Mutations at the interface of a nanobody designed against CutA

The target is CutA, a bacterial divalent-cation tolerance protein. The site considered here spans helices, strands and loops, with a mixture of aliphatic, aromatic and charged side chains.

Target sequence: MRDAFWVYVTAENEAEAKLIAKTVVEERLAACANLLGGIQSIYWWEGKVCEGEEVALVLKTSNARKTELIDRIKQLHSYDCPCIVCLPIADGNPGFLSWIAAETS

Starting nanobody (VHH) sequence: QVQLQESGGGVVGPGGSLRLACAFSGRSFDKLKMAWFRQTPGEERDFVAAISHISRSTSYGDFVEGRFTITRDNAKNTVNLQMNFLKPEDTADYYCAAIRIFRPATSETYWGQGTQVTVSS

The two are predicted to dock like this:
Amino acid sequence: MRDAFWVYVTAENEAEAKLIAKTVVEERLAACANLLGGIQSIYWWEGKVCEGEEVALVLKTSNARKTELIDRIKQLHSYDCPCIVCLPIADGNPGFLSWIAAETS
Amino acid sequence: QVQLQESGGGVVGPGGSLRLACAFSGRSFDKLKMAWFRQTPGEERDFVAAISHISRSTSYGDFVEGRFTITRDNAKNTVNLQMNFLKPEDTADYYCAAIRIFRPATSETYWGQGTQVTVSS
Repeated sequence: MRDAFWVYVTAENEAEAKLIAKTVVEERLAACANLLGGIQSIYWWEGKVCEGEEVALVLKTSNARKTELIDRIKQLHSYDCPCIVCLPIADGNPGFLSWIAAETS
Repeated sequence: QVQLQESGGGVVGPGGSLRLACAFSGRSFDKLKMAWFRQTPGEERDFVAAISHISRSTSYGDFVEGRFTITRDNAKNTVNLQMNFLKPEDTADYYCAAIRIFRPATSETYWGQGTQVTVSS
């Protein structure tokens, strides 16, 4: 099934990541969320390489909810331009992929 | 152009209450973390309270001890600080701040002009 998406998000801290995760799962915009914990980020900002600490999370959702999920995360997120990227799930456990679709219908 | 205007300061007896308000003008209030700080003459500003852009995450300085509550109204572009059980040591200028977060290590802070709170003993 090519109707499921792995959505990677970075957040300012654990409280924000948990709030985003809980909210979008409760609203059926994602079937589940995995909080991956703290990360160190290295990135370009205004012509300079910056470093910071963030928290990463992954959401699983359907193609039907993908755009709404992105928009909702933007509303909840503290960053001006947050990292929210979607990767199509090419293959996997069929039961799990079907479950993602069922819980986001 | 961001502008912040505090109001609601004044003189109150110990144990009294005041409600501070901060009016924001500018764009994108709903994307800004809002905060209150206080300052006494000759000292640096102390953190009082902060509230996230979505009103779900609040934090308070240790000296608050459950006595103050920060709230925001994104429809009115305002943030409020309800201050209860005021003590003489709460006497200070109170400043509203608006914080735009780009990344954890990069942010911009906009300050108001302050409003005086005096708790007479």

Residues are numbered sequentially along each chain, without an antibody numbering scheme. All mutations are in the binder, in its CDR2 and CDR3 loops. Each design is made from and compared with the baseline, meaning the best design so far. The first baseline is the starting nanobody, which has no reliable predicted placement on CutA. All structures and outcomes below come from a structural model, so they are plausible predictions that no experiment has checked.

1. H53L+I101H+R103L ranks worse than the baseline. The mutations replace a CDR2 histidine and a CDR3 arginine with leucine and put a polar ring at CDR3 position 101. Neither design is placed reliably on the target, so contacts cannot explain the difference.

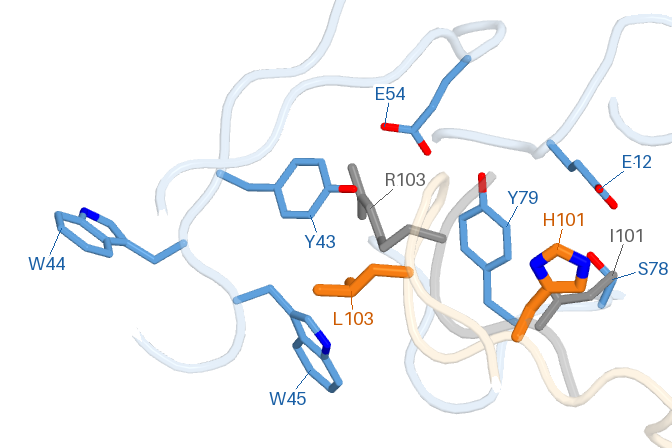
R103L and I101H are shown with old side chains in gray, new ones in orange, and target Glu12, Tyr43, Trp44, Trp45, Glu54, Ser78 and Tyr79 in blue. Only one of the repeated predictions is pictured each time, with dashes for its possible hydrogen bonds; some don't hold up in repeat predictions, and the text doesn't count them.

2. R56S+I101M+F102W leaves the ranking essentially unchanged. CDR2 loses a positive charge, while CDR3 gains a flexible methionine and a larger aromatic ring. The binder's position remains uncertain, and the mutations are dropped.

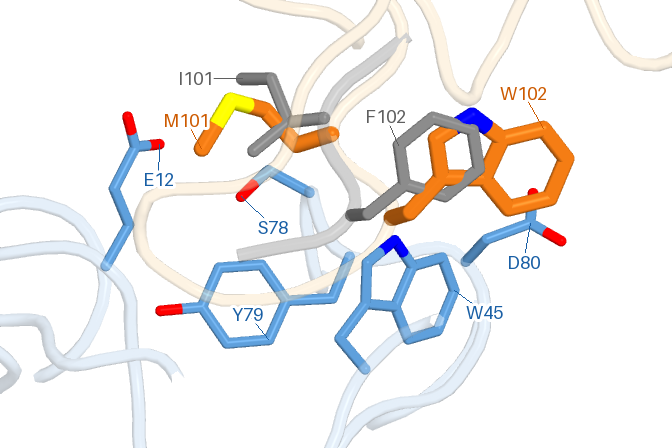
I101M and F102W are shown with target Glu12, Trp45, Ser78, Tyr79 and Asp80.

3. For I101Y, the predicted effect is negative. A bulky phenol replaces a branched aliphatic side chain in CDR3. The ring may suit this position poorly, but there is no dependable complex in which to see why.

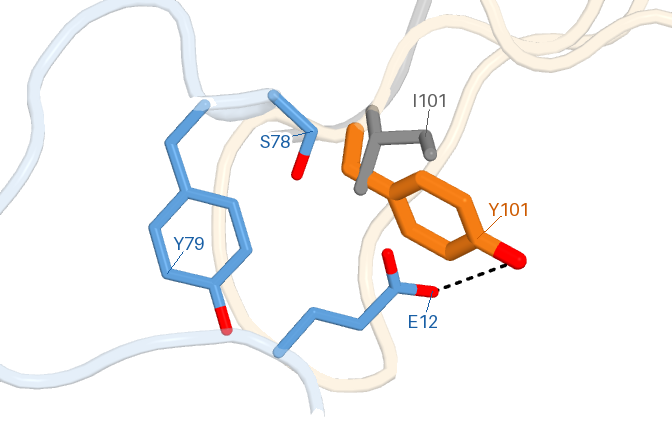
I101Y is shown with target Glu12, Ser78 and Tyr79.

4. With S57L, the modelled interaction gets stronger, and this design becomes the baseline. The nanobody now adopts a well-defined position, with Leu57 of CDR2 resting against the helical target residues Ala15, Glu16 and Leu19. Serine is small and polar, whereas leucine can cover the alanine, the leucine and the aliphatic stem of the glutamate. Burying this patch probably anchors the loop.

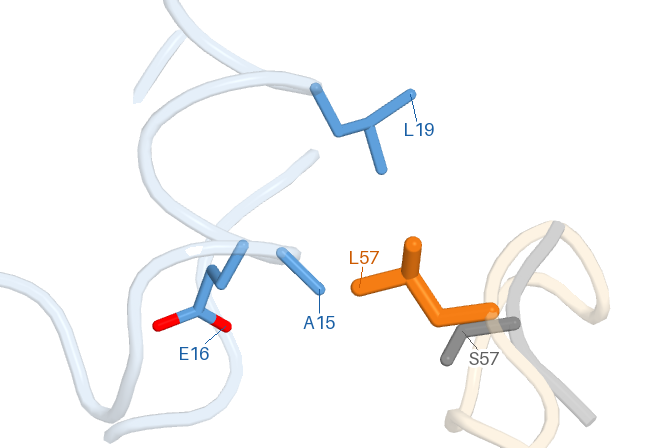
S57L is shown with target Ala15, Glu16 and Leu19.

5. I54V+P104A+T106V ranks about level with the baseline and is not kept. In CDR2, Val54 only grazes target Leu76, against which isoleucine packs. In CDR3, Ala104 keeps the proline's contacts with target Tyr43 and Tyr79 but loses Gly52 and Glu54. Val106 just brushes target Trp45, and binder Arg103 leaves target Tyr43 and Trp45. New backbone hydrogen bonds from binder Phe102 to target Asp80 and Cys81 may offset the looser packing.

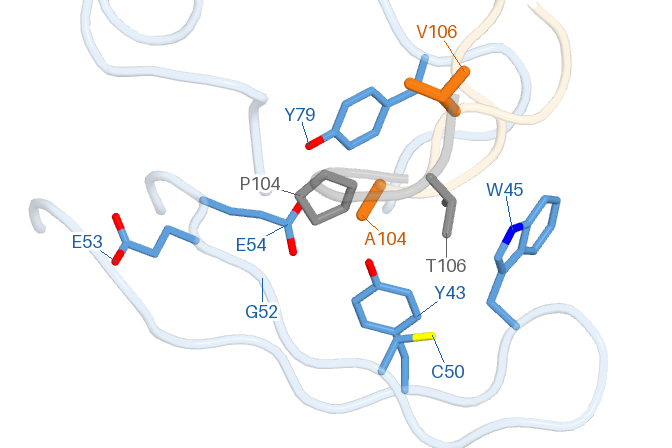
P104A and T106V are shown with target Tyr43, Trp45, Cys50, Gly52, Glu53, Glu54 and Tyr79.

6. H53R+R100S ranks far worse, and the binder loses its defined position. In the baseline, His53 of CDR2 lies against target His77 and hydrogen-bonds to the backbone of Gln75 and His77, while Arg100 of CDR3 forms a salt bridge with target Asp80. A long arginine probably cannot reproduce the compact histidine's geometry, and serine has no charge to pair with aspartate. Either mutation could be responsible.

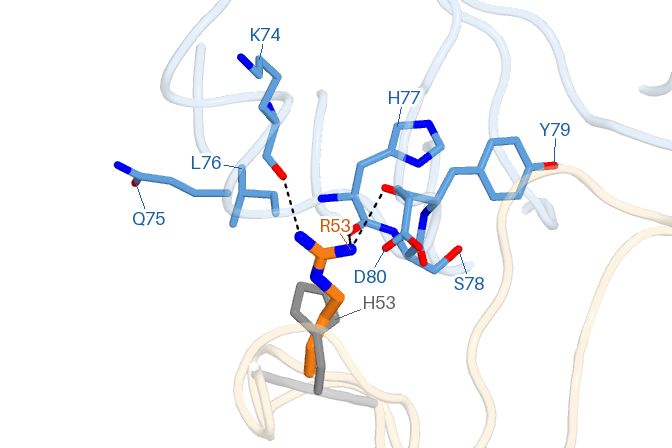
H53R is shown with the target stretch from Lys74 to Asp80.

7. The predicted effect of A105S is neutral, so the baseline stands. Ala105 of CDR3 hydrogen-bonds through its backbone to target Tyr43. Serine uses its hydroxyl to bond with Tyr43 and with the backbone of target Glu51. These bonds may only repay the cost of taking the hydroxyl out of water.

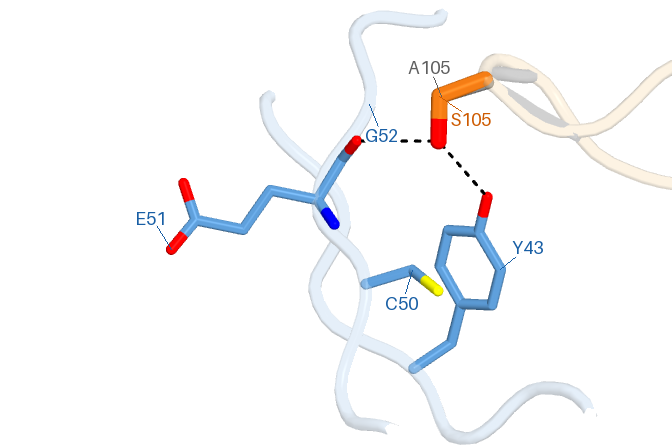
A105S is shown with target Tyr43, Cys50, Glu51 and Gly52.

8. H53R+I101V makes the modelled interaction much weaker, leaving no trustworthy placement. Besides removing the histidine's bonds to the target backbone, it shortens binder Ile101, which sits against target Tyr79 and shares a backbone hydrogen bond with Asp80. H53R is common to this design and design 6, which makes it the likelier cause, although it is not tested alone.

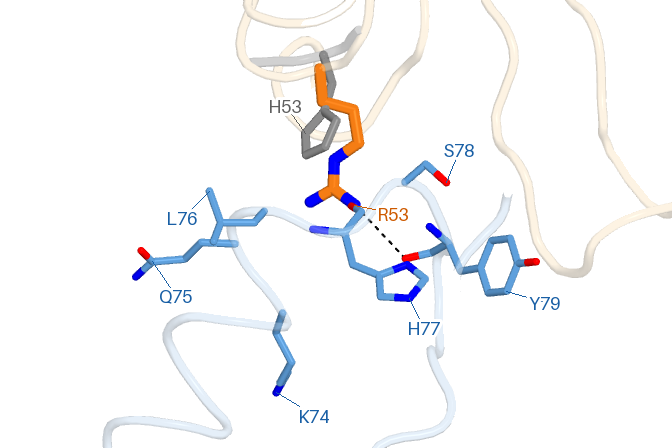
H53R is shown with the target stretch from Lys74 to Tyr79.

9. I54L+L57I+F102Y has a negative predicted effect. Leu54 still meets target Leu76, and Tyr102 keeps the phenylalanine's contacts with target Trp45 and Asp80. Ile57, however, covers target Ala15 and Glu16 without reaching Leu19, suggesting that a side chain branched nearer the backbone fits this helix less well. The other mutations may contribute too. The design ranks lower even though binder Arg56 is no longer near the like charge of target Arg72.

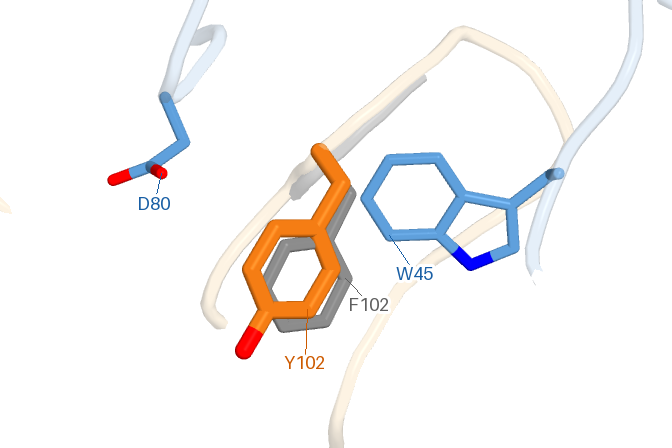
F102Y is shown with target Trp45 and Asp80.

10. F102L+T106V makes no appreciable difference to the ranking and is set aside. Leu102 contacts target Trp45 and Asp80 as phenylalanine does, and Val106 takes the threonine's place against Trp45. Nonpolar bulk, aromatic or otherwise, appears sufficient at position 102 in this setting.

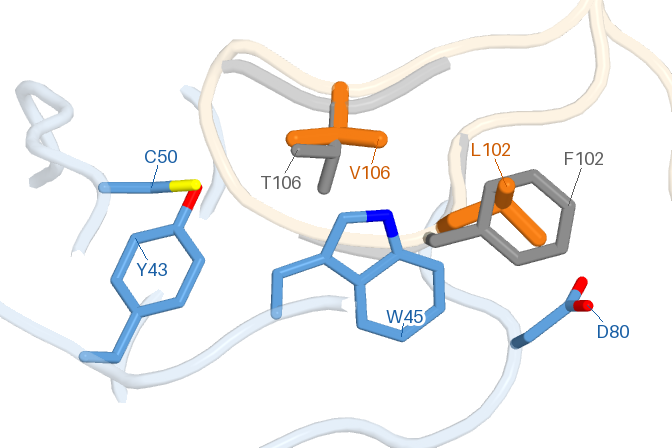
F102L and T106V are shown with target Tyr43, Trp45, Cys50 and Asp80.

11. For I101P, the predicted effect is strongly negative, and the complex is no longer well defined. Binder Ile101 packs against target Tyr79 and pairs its backbone with that of Asp80. Proline lacks an amide hydrogen and restricts the chain's conformation, so it probably disrupts this pairing and the shape of CDR3.

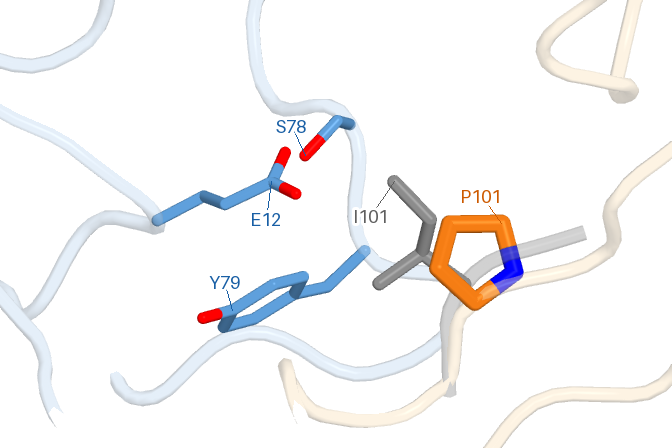
I101P is shown with target Glu12, Ser78 and Tyr79.

12. R103M+P104M ranks better and joins S57L in the baseline. Where Arg103 lies on target Tyr43 and Trp45, Met103 lies on Trp45 and Cys81. Met104 retains the proline's packing with target Tyr43 and Glu54, gives up Gly52 and Tyr79, and hydrogen-bonds through its backbone to Tyr43. Nearby, binder Ile101 reaches target Glu12, and binder Phe102 trades its packing against target Asp80 for backbone hydrogen bonds with Asp80 and Cys81. Flexible, nonpolar side chains may let CDR3 settle along this target loop, though neither mutation can be credited separately.

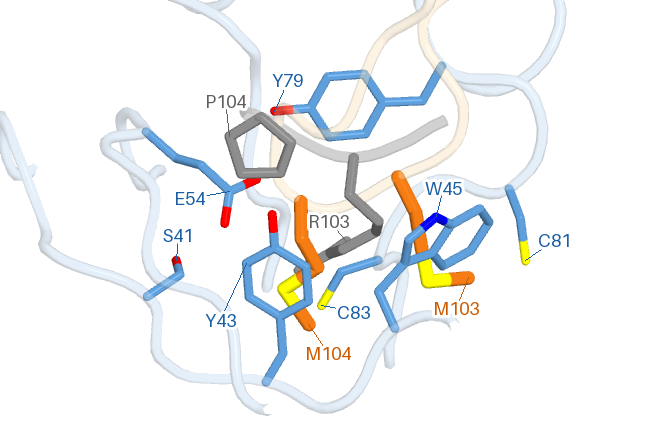
R103M and P104M are shown with target Ser41, Tyr43, Trp45, Glu54, Tyr79, Cys81 and Cys83.

13. A105S, made on the new baseline, leaves the modelled interaction about as strong as before and is not retained. The alanine's backbone hydrogen bond, now to target Tyr79, gives way to a bond from the serine hydroxyl to the backbone of target Glu53. This looks like an even exchange.

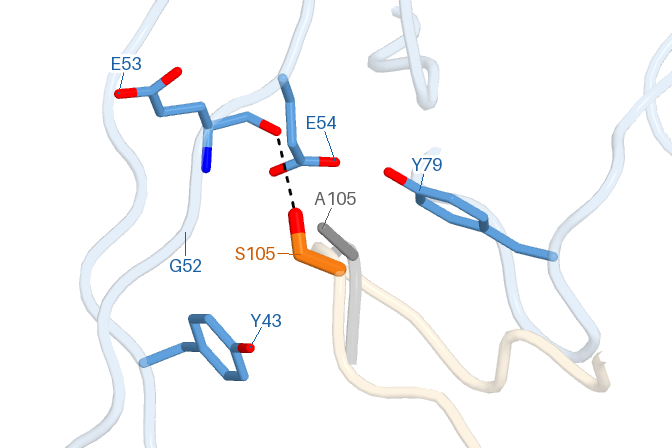
A105S is shown with target Tyr43, Gly52, Glu53, Glu54 and Tyr79.

14. With I54V+A105S+T106V, the modelled interaction gets weaker. Val54 stays on target Leu76, but Val106 lacks the hydroxyl that bonds threonine to target Tyr43, and it only skims Trp45. Ser105 takes up contacts with both aromatic residues in place of the alanine's bond to target Tyr79. Despite some new packing elsewhere, binder Ile101 loses target Glu12 and Ser78, and binder Met103 loses Trp45. The cost may lie in this wider rearrangement of CDR3.

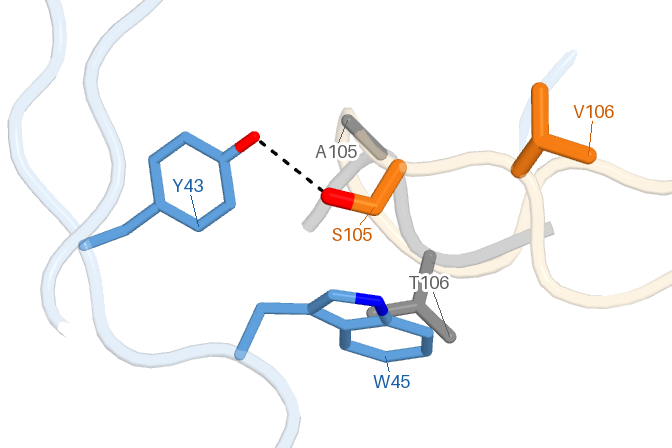
A105S and T106V are shown with target Tyr43 and Trp45, with the old binder superimposed on the new pose.

15. R56T+T106D ranks worse. Thr56 keeps the arginine's contact with target Leu19 and removes a positive charge near target Arg72. Asp106 preserves the hydrogen bond to target Tyr43 and packs against both Tyr43 and Trp45. These local contacts do not explain the decline. Possible causes are the cost of holding a carboxylate against aromatic rings and the lost contact between binder Ile101 and target Glu12.

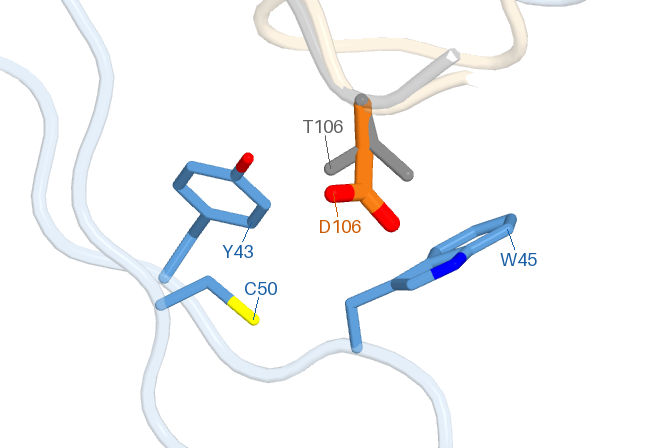
T106D is shown with target Tyr43, Trp45 and Cys50.

16. The predicted effect of M104P+A105G is negative. The restored proline keeps the methionine's contacts and regains target Gly52 and Tyr79. Gly105, however, loses the alanine's backbone bond to Tyr79 and makes only glancing contact with the target. Binder Ile101 also leaves target Glu12 and Ser78, and binder Phe102 loses its backbone bond to target Asp80. A rigid residue beside a very flexible one may shift the loop out of its preferred shape.

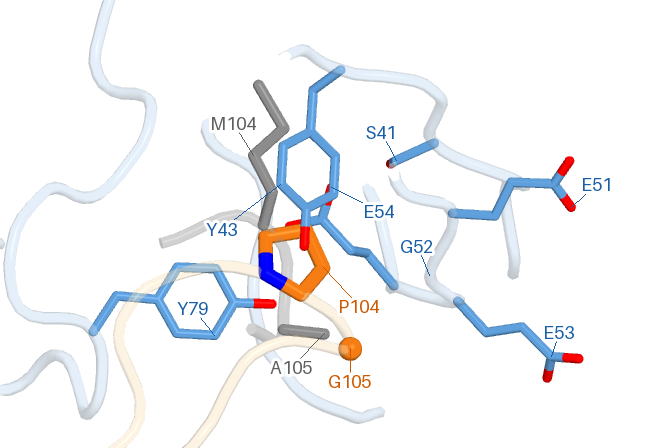
M104P and A105G are shown with target Ser41, Tyr43, Glu51, Gly52, Glu53, Glu54 and Tyr79.

17. S52N+I101L+A105S has a positive predicted effect, and all three mutations enter the baseline. In CDR2, Ser52 has no consistent target contact, and Asn52 only lightly touches target Leu19. Leu101 keeps the isoleucine's packing with target Glu12, Ser78 and Tyr79 and its backbone bond to Asp80. Ser105 bonds to the backbone of target Glu53 while retaining the alanine's bond to Tyr79. Since A105S alone is neutral, the gain probably involves the other mutations or the combination, but the contacts do not settle which.

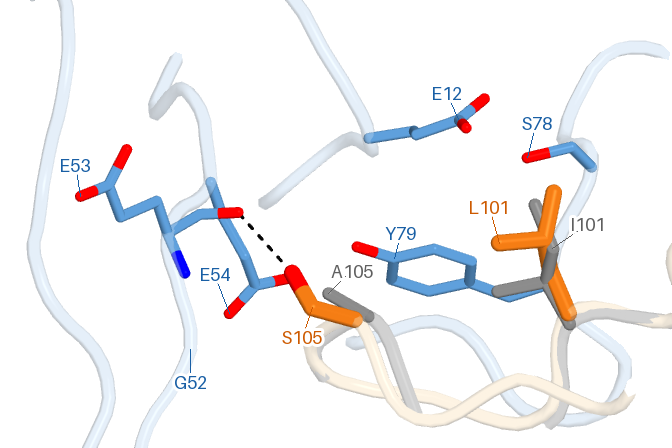
I101L and A105S are shown with target Glu12, Gly52, Glu53, Glu54, Ser78 and Tyr79.

18. R100P+T106V ranks far worse, and the binder can no longer be placed with confidence. The mutations remove the side chains that form the salt bridge to target Asp80 and a hydrogen bond to target Tyr43. Other designs containing T106V keep a defined position, so R100P is the likelier cause, through the lost charge or a constrained CDR3 backbone.

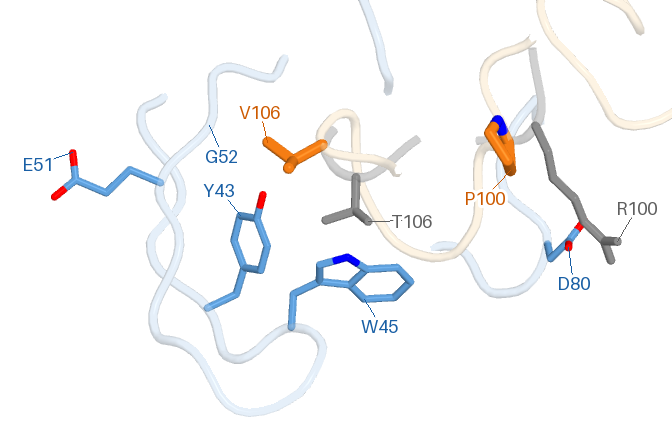
R100P and T106V are shown with target Tyr43, Trp45, Glu51, Gly52 and Asp80.

The best design overall is design 17, which carries S52N+S57L+I101L+R103M+P104M+A105S. It ranks far better than the starting nanobody, and its interface is predicted with confidence.

Final sequence: QVQLQESGGGVVGPGGSLRLACAFSGRSFDKLKMAWFRQTPGEERDFVAAINHISRLTSYGDFVEGRFTITRDNAKNTVNLQMNFLKPEDTADYYCAAIRLFMMSTSETYWGQGTQVTVSS

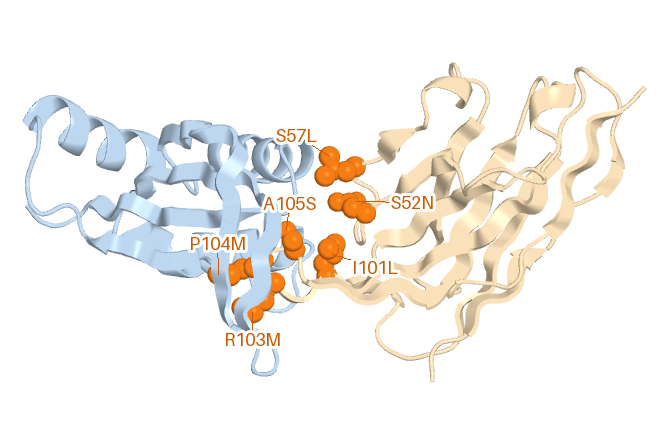
The whole final complex is shown with the target in pale blue, the binder in pale orange, and side chains that differ from the start as orange spheres.

Against the target's helices, the predictions favor aliphatic packing from CDR2. The clearest case is leucine at binder position 57, covering target Ala15, Glu16 and Leu19. Binder Ile54 rests on target Leu76, and His53 supplies a compact polar ring that bonds to the target backbone at Gln75 and His77. Binder Arg56 contacts target Leu19 and hydrogen-bonds to Thr23, and its closeness to target Arg72 appears tolerable. Acidic target residues are met by basic side chains, with binder Arg100 pairing with Asp80 and Lys33 of CDR1 with Glu12.

In CDR3, the predictions favor a nonpolar run of Leu101, Phe102, Met103 and Met104, which covers target Tyr43, Trp45 and Tyr79 while the backbone at 101 and 102 pairs with target Asp80 and Cys81. Leucine also appears acceptable at 102. Small hydroxyl side chains at 105 and 106 add hydrogen bonds to target Glu53 and Tyr43, although serine at 105 brings no gain alone.

The predictions argue most directly against proline at 101, and designs that replace Arg100 or put arginine at 53 also fare very poorly. Aromatic rings at 101 rank worse in the starting background. Isoleucine at 57, aspartate at 106 and a proline-glycine pair at 104 and 105 also warrant caution, though that evidence comes only from combined mutations.